# Mutations in a nanobody designed against a Cyanophyceae transposase

The target is a transposase from Cyanophyceae, possibly a single domain of it.

Target sequence: MSEATLSISITELIPMLTAIAERNWEKFKEVEKQFVTKHGVEAWEEFFAFRLKPALDKDSDRWLLIQWCSQGIKSIKTVA

Starting nanobody, numbered sequentially like the target: QVQLVESGGGMVQPGGSLRLSCAASGFISIYSYLSWVRRAPGKGPEWVSVISLLDGSTSYADSVEGRFTISRDNAKNTLYLQMNSLKPEDTALYYCARLPATSLPKPYDYWGQGTQVTVSS

Here is the predicted structure of the unmutated complex.
Amino acid sequence: MSEATLSISITELIPMLTAIAERNWEKFKEVEKQFVTKHGVEAWEEFFAFRLKPALDKDSDRWLLIQWCSQGIKSIKTVA
Amino acid sequence: QVQLVESGGGMVQPGGSLRLSCAASGFISIYSYLSWVRRAPGKGPEWVSVISLLDGSTSYADSVEGRFTISRDNAKNTLYLQMNSLKPEDTALYYCARLPATSLPKPYDYWGQGTQVTVSS
């Protein structure tokens, strides 16, 4: 757990909260990409679950989830 | 490796009910979401509902809110969609899909083959 323990600085949280507050999906995706490039996908999953999501009010949390579910479909190749 | 298999589709009259199942096998991270997505004839995919594997929270598209209920049986690793008050516009192929907690490389990374729901008078 030592080096695997994520110490999430406020400087990484703020840009994501800002994008969400502005309801700016494209900015959120760019900030997510920068985080994943720097720290990896597994770190992002833990950061999202335990730092970002708990910091959101209910309206912001719902907005983000709806963007993810709805906008992601537009770029998805159909399996069937 | 994740596999998703839908079942429970069929034909029903308007106002009727159906319950869809999605059997999941393989490892699915608790940070994931499981979602129902539908594709009506001649149309693109439409998101229907989602549930968080971490805390069980749910969300629905406006078109189905109040009529559909997503749920999960953790012991059986099975996702359900209870569909009540069905309308002809609910006719579609219904897919179960996984959303990892990231949009990278893509938002939906595993899909089932779908189960057909047909609502006709």

All structures here, and all judgments that a mutation strengthens, weakens or maintains binding, are computed rather than measured.

## Serine 103 to leucine

Changing serine 103 to leucine gives a binder predicted to be on par with the starting design, which remains the incumbent. The CDR3 serine hydrogen-bonds to target Glu32 through both backbone and side chain. Leucine keeps the backbone bond and lies against target Trp25, Lys29, Glu32 and Trp68, so added packing may offset the lost polar contact.

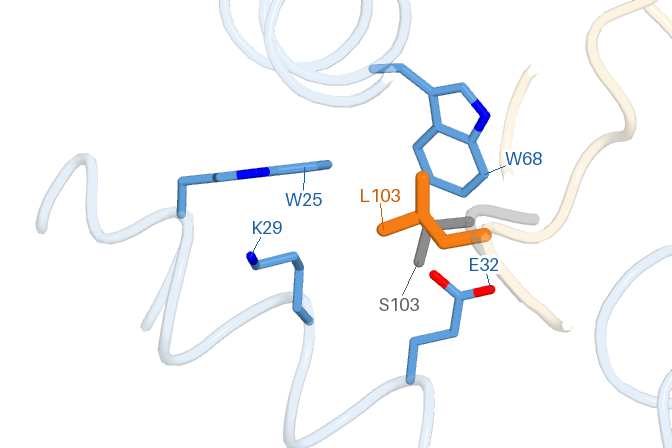
Serine 103 to leucine, with the old side chain in gray, the new one in orange, and target Trp25, Lys29, Glu32 and Trp68 in blue. Throughout, dashed lines are the polar contacts of just the one model drawn; only those that persist from model to model count as bonds in the text.

## Proline 100 to asparagine

Predicted affinity after mutating proline 100 to asparagine is essentially unchanged. Both residues only graze target Trp68 from CDR3, and the new amide finds no steady partner on the target.

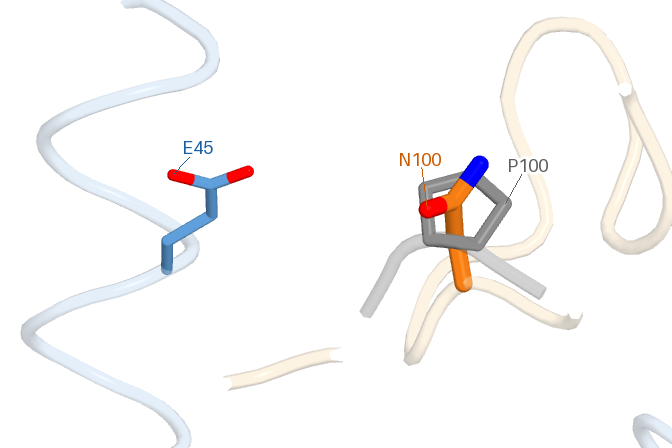
Proline 100 to asparagine, with target Glu45.

## Leucine 104 to phenylalanine

Following mutation of leucine 104 to phenylalanine, modelled binding is about the same. The CDR3 leucine touches target Glu32, Lys33 and Val36. The aromatic ring stays against the charged residues but loses Val36, so its extra bulk reaches no new partner.

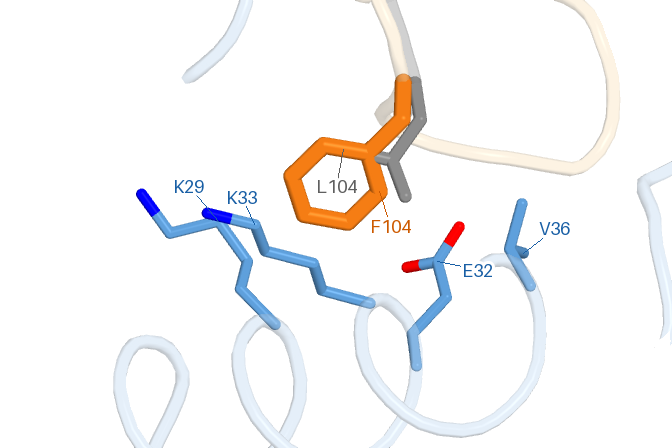
Leucine 104 to phenylalanine, with target Lys29, Glu32, Lys33 and Val36.

## Valine 50 to lysine and tyrosine 108 to methionine

In the variant combining valine 50 to lysine with tyrosine 108 to methionine, predicted binding is greatly diminished. In the incumbent, CDR2 Val50 rests on target Leu65 and Cys69, while CDR3 Tyr108 covers target Cys69, Gly72, Ile73 and Ile76 and hydrogen-bonds to the Cys69 backbone. The variant cannot be placed reliably on the target. Burying a charge and removing the ring are both plausible causes, but their effects cannot be separated.

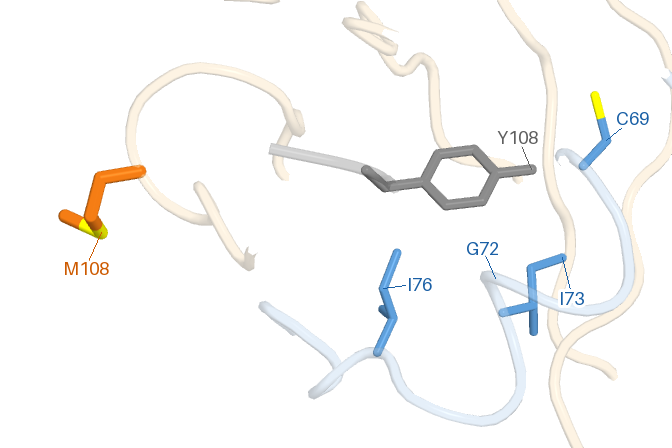
Tyrosine 108 to methionine, laid onto the incumbent's pose, with target Cys69, Gly72, Ile73 and Ile76.

## Proline 107 to methionine

Computed against the incumbent, proline 107 to methionine is neutral for binding. The CDR3 proline sits over target Gly72, and methionine extends to target Trp68 as well. Binder Trp47 gains contact with target Ile73 while binder Tyr33 leaves Trp68, suggesting that packing is mostly redistributed.

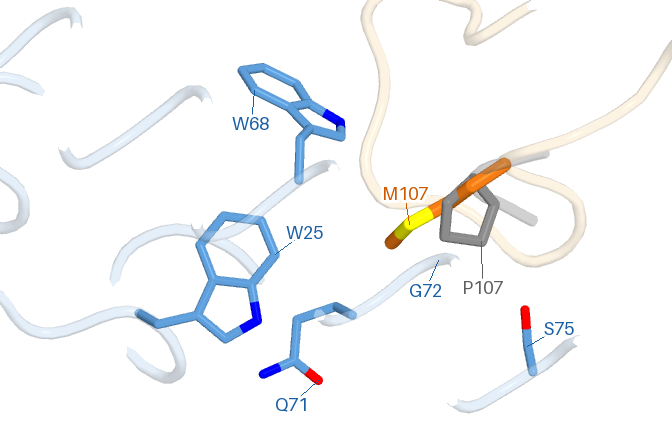
Proline 107 to methionine, with target Trp25, Trp68, Gln71, Gly72 and Ser75.

## Serine 29 to asparagine

With serine 29 changed to asparagine, the binder is expected to match the incumbent. Either small polar residue in this CDR1 position only brushes target Glu45, consistent with a peripheral role.

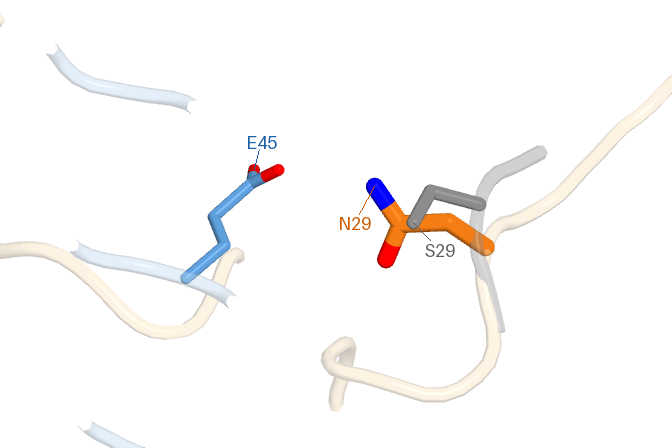
Serine 29 to asparagine, with target Glu45.

## Proline 100 to arginine

Predicted affinity after mutating proline 100 to arginine is improved, and the variant becomes the incumbent. Where proline scarcely reaches target Trp68, arginine forms a salt bridge with target Glu45. Its length and positive charge, both lacking in asparagine, probably explain the gain. This comes despite binder Tyr33 losing contact with target Phe48 and Trp68, and binder Ser59 losing its hydrogen bond to target Arg62.

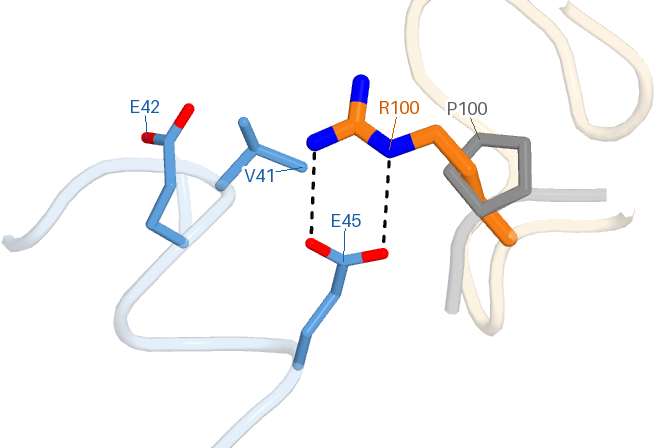
Proline 100 to arginine, with target Val41, Glu42 and Glu45.

## Leucine 54 to tryptophan

Following mutation of leucine 54 to tryptophan, computed binding is effectively unaltered. The CDR2 leucine touches target Ala49. Tryptophan also spreads onto target Phe48 and Lys53 and hydrogen-bonds to the Ala49 backbone. The contacts do not explain why this larger footprint brings no benefit.

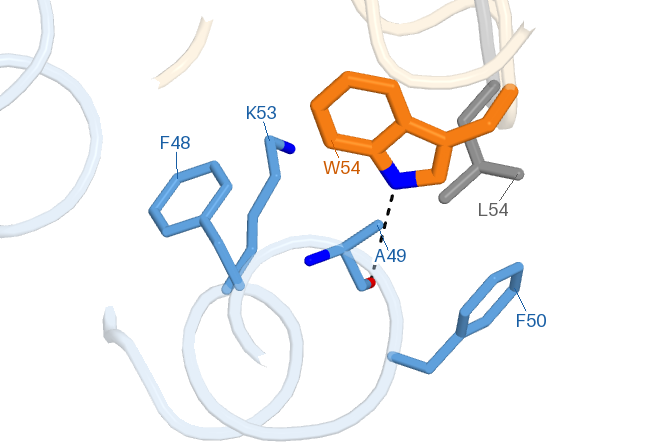
Leucine 54 to tryptophan, with target Phe48, Ala49, Phe50 and Lys53.

## Alanine 101 to aspartate

In the alanine 101 to aspartate variant, predicted binding is diminished. Both CDR3 residues make a backbone hydrogen bond to target Trp44 and nestle against target Phe48 and Trp68. Aspartate, however, brings a negative charge close to target Glu45. Repulsion, along with the cost of shedding water beside aromatic rings, is the likely penalty.

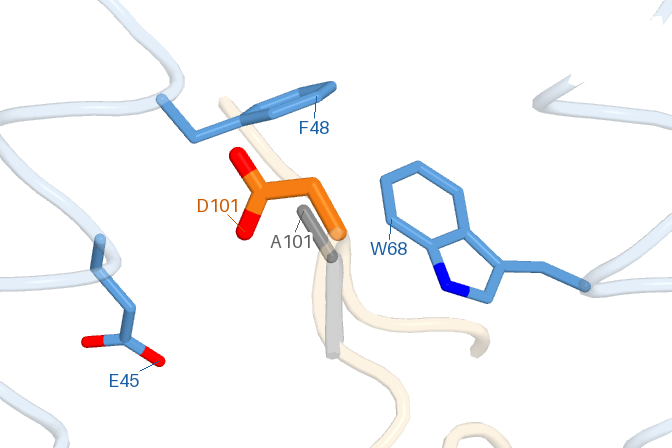
Alanine 101 to aspartate, with target Glu45, Phe48 and Trp68.

## Leucine 104 to lysine

Relative to the incumbent, leucine 104 to lysine leaves computed binding level. Leucine leans on target Lys33 and Val36, whereas lysine only skims target Glu32 and forms no salt bridge. Together with the phenylalanine result, this suggests that the side chain here contributes little.

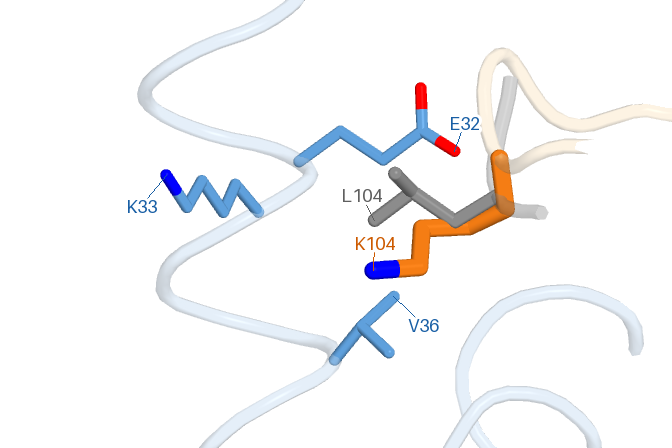
Leucine 104 to lysine, with target Glu32, Lys33 and Val36.

## Arginine 100 to histidine

Changing arginine 100 to histidine is predicted to give a poorer binder than the incumbent. The salt bridge to target Glu45 becomes a hydrogen bond, and binder Leu54 and Thr102 lose contact with target Ala49 and Val41, respectively. Histidine is shorter and mostly uncharged, which supports the inference that this position benefits from a long, positive side chain.

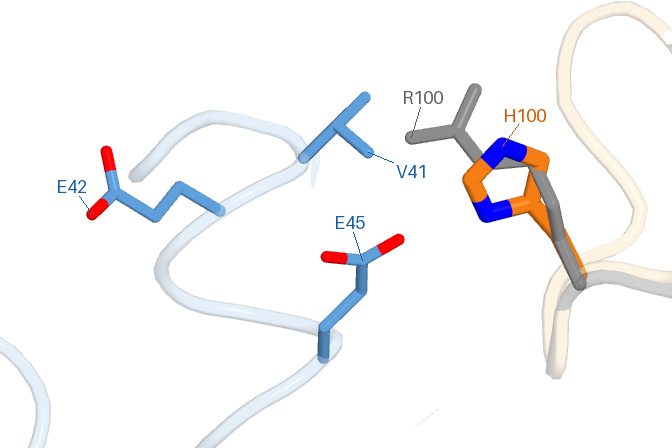
Arginine 100 to histidine, with target Val41, Glu42 and Glu45.

## Valine 50 to alanine

Modelled affinity after mutating valine 50 to alanine is about the same. Alanine still meets target Leu65, as valine does, so a smaller nonpolar side chain appears sufficient at this hydrophobic spot.

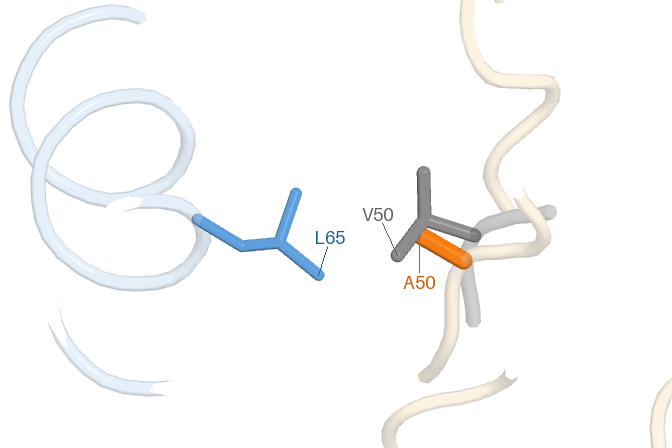
Valine 50 to alanine, with target Leu65.

## Proline 107 to leucine

Following mutation of proline 107 to leucine, predicted binding holds steady. Proline in this incumbent contacts target Gln71 and Gly72, and leucine exchanges Gln71 for target Trp68. As with methionine, reaching that ring with a hydrophobic side chain brings no evident advantage.

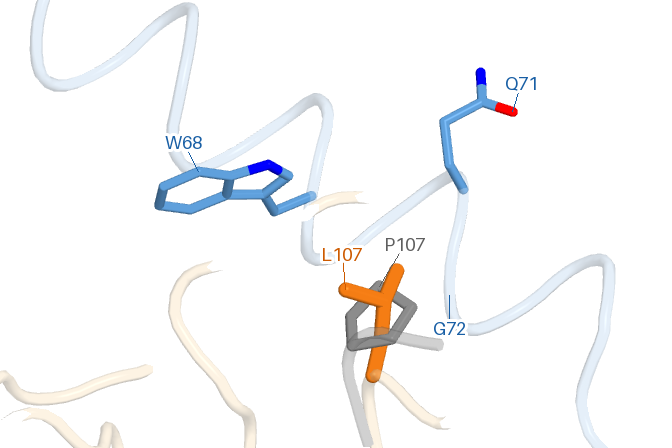
Proline 107 to leucine, with target Trp68, Gln71 and Gly72.

## Proline 107 to glutamine

In the proline 107 to glutamine variant, predicted binding is enhanced, and the mutation joins Arg100 in the incumbent. Glutamine lies against target Gln71 and Gly72 just as proline does, but neighbouring contacts shift. Binder Thr102 gains a backbone hydrogen bond to target Trp68, and binder Ser103 gains another to target Gln71 and touches target Trp25. Contacts with target Val41 and Lys33 are lost.

Leucine produces the same neighbouring packing changes without the hydrogen bonds, so the benefit may come from a better-bonded CDR3 loop.

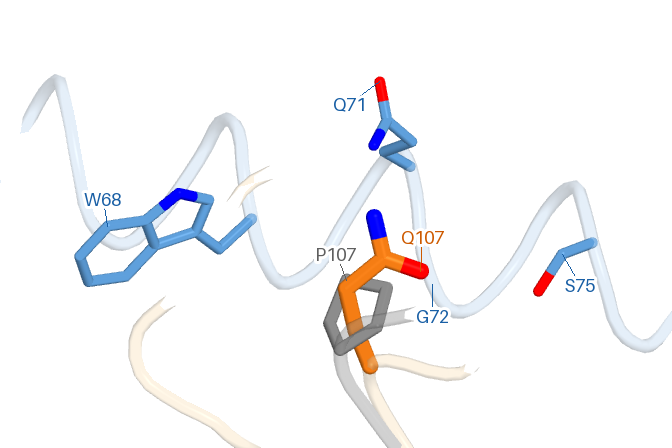
Proline 107 to glutamine, with target Trp68, Gln71, Gly72 and Ser75.

## Isoleucine 30 to arginine and serine 57 to leucine

Computed against the incumbent, isoleucine 30 to arginine with serine 57 to leucine favors binding, and both mutations are carried forward. Position 30 in CDR1 has no persistent target contact before or after. In CDR2, Ser57 only grazes target Lys53 and Asp61, whereas leucine settles against target Asp61 and Arg62. Binder Leu54 and Asp55 also close onto Lys53, although Asp55 approaches the like-charged Asp61. Closer CDR2 packing is a plausible explanation, but neither mutation is tested alone.

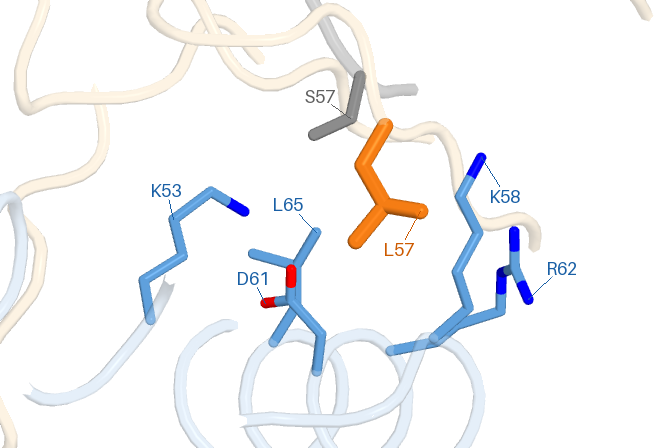
Serine 57 to leucine, with target Lys53, Lys58, Asp61, Arg62 and Leu65.

## Tyrosine 33 to tryptophan and serine 103 to tyrosine

Changing tyrosine 33 to tryptophan and serine 103 to tyrosine is expected to give a far poorer binder. At CDR1 position 33, tryptophan keeps target Leu65 but trades target Trp68 for Phe48. Binder Tyr103 retains the contacts with target Trp25 and Lys29 and the backbone bond to target Glu32, but loses serine's side-chain hydrogen bonds to Glu32 and Trp68. Binder Trp47 and Leu54 also lose packing.

The larger rings may disturb the fit. Leucine is tolerated at 103 in the starting design, so removing serine need not be the cause, and neither mutation can be singled out.

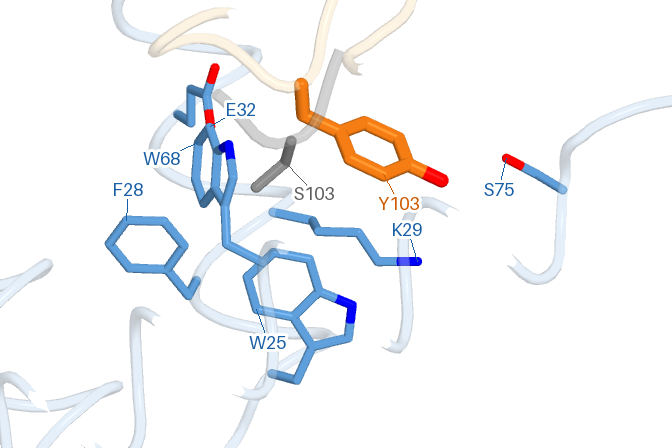
Serine 103 to tyrosine, with target Trp25, Phe28, Lys29, Glu32, Trp68 and Ser75.

## Serine 52 to glutamate and serine 59 to valine

Predicted affinity after mutating serine 52 to glutamate and serine 59 to valine is reduced. In CDR2, Glu52 turns a glancing contact with target Lys53 into a salt bridge, but also sits near the negative target Asp61. Position 59 moves from target Arg62 to Leu65 and Ile66, and binder Leu54 and Asp55 lose their packing against Lys53. Repulsion or a displaced loop may outweigh the new contacts, with each mutation's share unresolved.

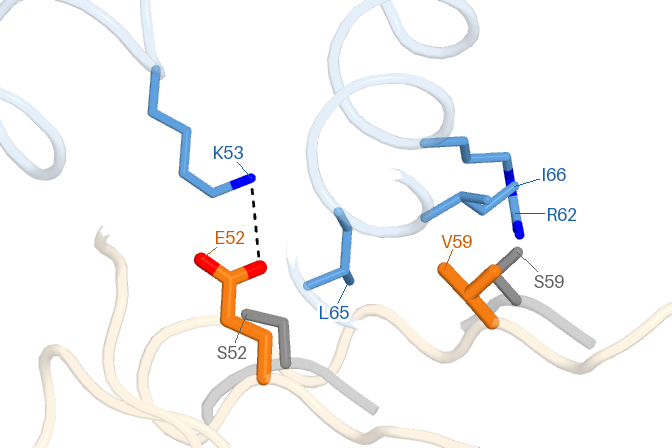
Serine 52 to glutamate and serine 59 to valine, with target Lys53, Arg62, Leu65 and Ile66.

## Tyrosine 31 to asparagine and threonine 58 to serine

Following mutation of tyrosine 31 to asparagine and threonine 58 to serine, modelled binding is largely unaltered. The smaller CDR1 residue keeps target Ala49 but gives up target Phe50. In CDR2, serine preserves threonine's hydrogen bond to target Arg62, as is reasonable for a bond made through the backbone.

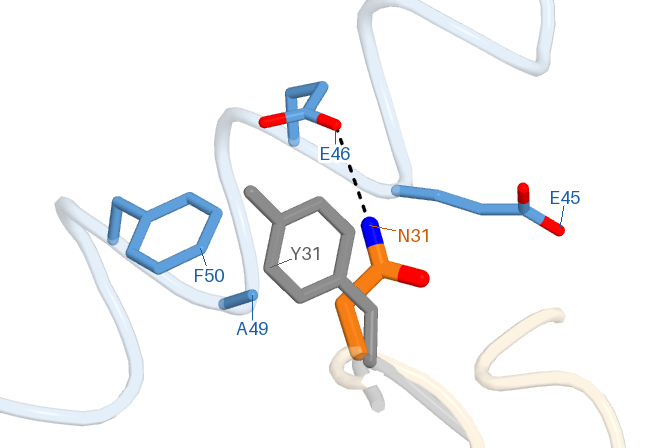
Tyrosine 31 to asparagine, with target Glu45, Glu46, Ala49 and Phe50.

## Alanine 101 to isoleucine and threonine 102 to histidine

In the variant pairing alanine 101 to isoleucine with threonine 102 to histidine, predicted binding is preserved, and the incumbent stays. Isoleucine keeps alanine's contacts with target Trp44, Phe48 and Trp68, suggesting that aspartate's difficulty is charge rather than size. Histidine gives up threonine's hydrogen bonds to target Glu32 and Trp68 and rests on target Val41. Opposing effects of the two mutations cannot be excluded.

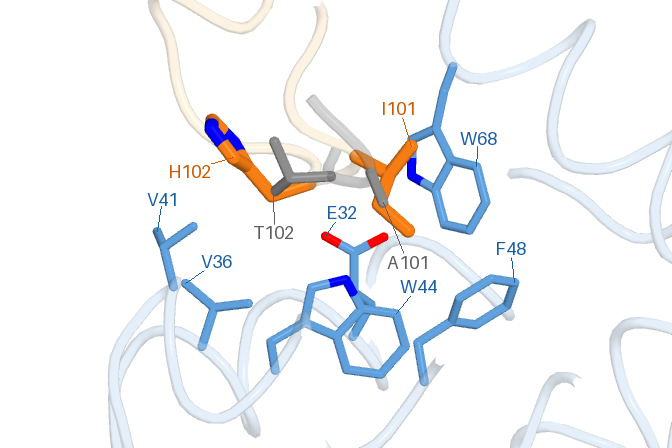
Alanine 101 to isoleucine and threonine 102 to histidine, with target Glu32, Val36, Val41, Trp44, Phe48 and Trp68.

## The final design

The best design carries isoleucine 30 to arginine, serine 57 to leucine, proline 100 to arginine and proline 107 to glutamine. It is predicted to bind far better than the starting nanobody, and its interface is modelled with moderate confidence.

Final sequence: QVQLVESGGGMVQPGGSLRLSCAASGFISRYSYLSWVRRAPGKGPEWVSVISLLDGLTSYADSVEGRFTISRDNAKNTLYLQMNSLKPEDTALYYCARLRATSLPKQYDYWGQGTQVTVSS

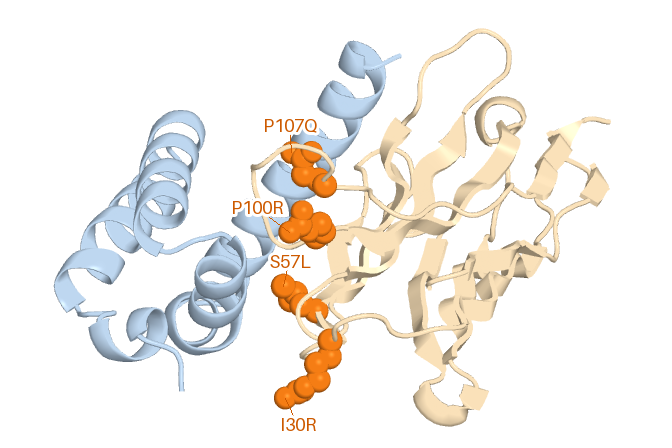
The final complex, with the target in pale blue, the binder in pale orange and side chains that differ from the start as orange spheres.

## What the target wants from a binder

The predictions favor nonpolar and aromatic cover for the target helix spanning Leu65 to Ile76. Binder Tyr33, Val50, Leu99 and Tyr108 supply it, along with framework Val37, Pro45, Trp47 and Trp111, although of these only position 50 is varied alone.

The clearest preferences lie in CDR3. Position 100 favors a long, positive side chain that reaches target Glu45. Position 107 favors glutamine, which in the final model also hydrogen-bonds to target Ser75, while leucine and methionine offer no gain over proline. Position 101 suits a nonpolar residue against target Phe48 and Trp68. Small hydroxyl residues at 102 and 103 bond to target Glu32, though each is replaced in a variant without net loss. In CDR2, leucine at 57 against target Asp61 and Arg62 is favored, at least together with arginine at 30.

The predictions argue against a negative charge at 101, near target Glu45, and against histidine in place of Arg100. They also disfavor the binder pairs Glu52 with Val59 and, more strongly, Lys50 with Met108 and Trp33 with Tyr103. Extra bulk at 54 or 104 is tolerated but brings no predicted gain in binding.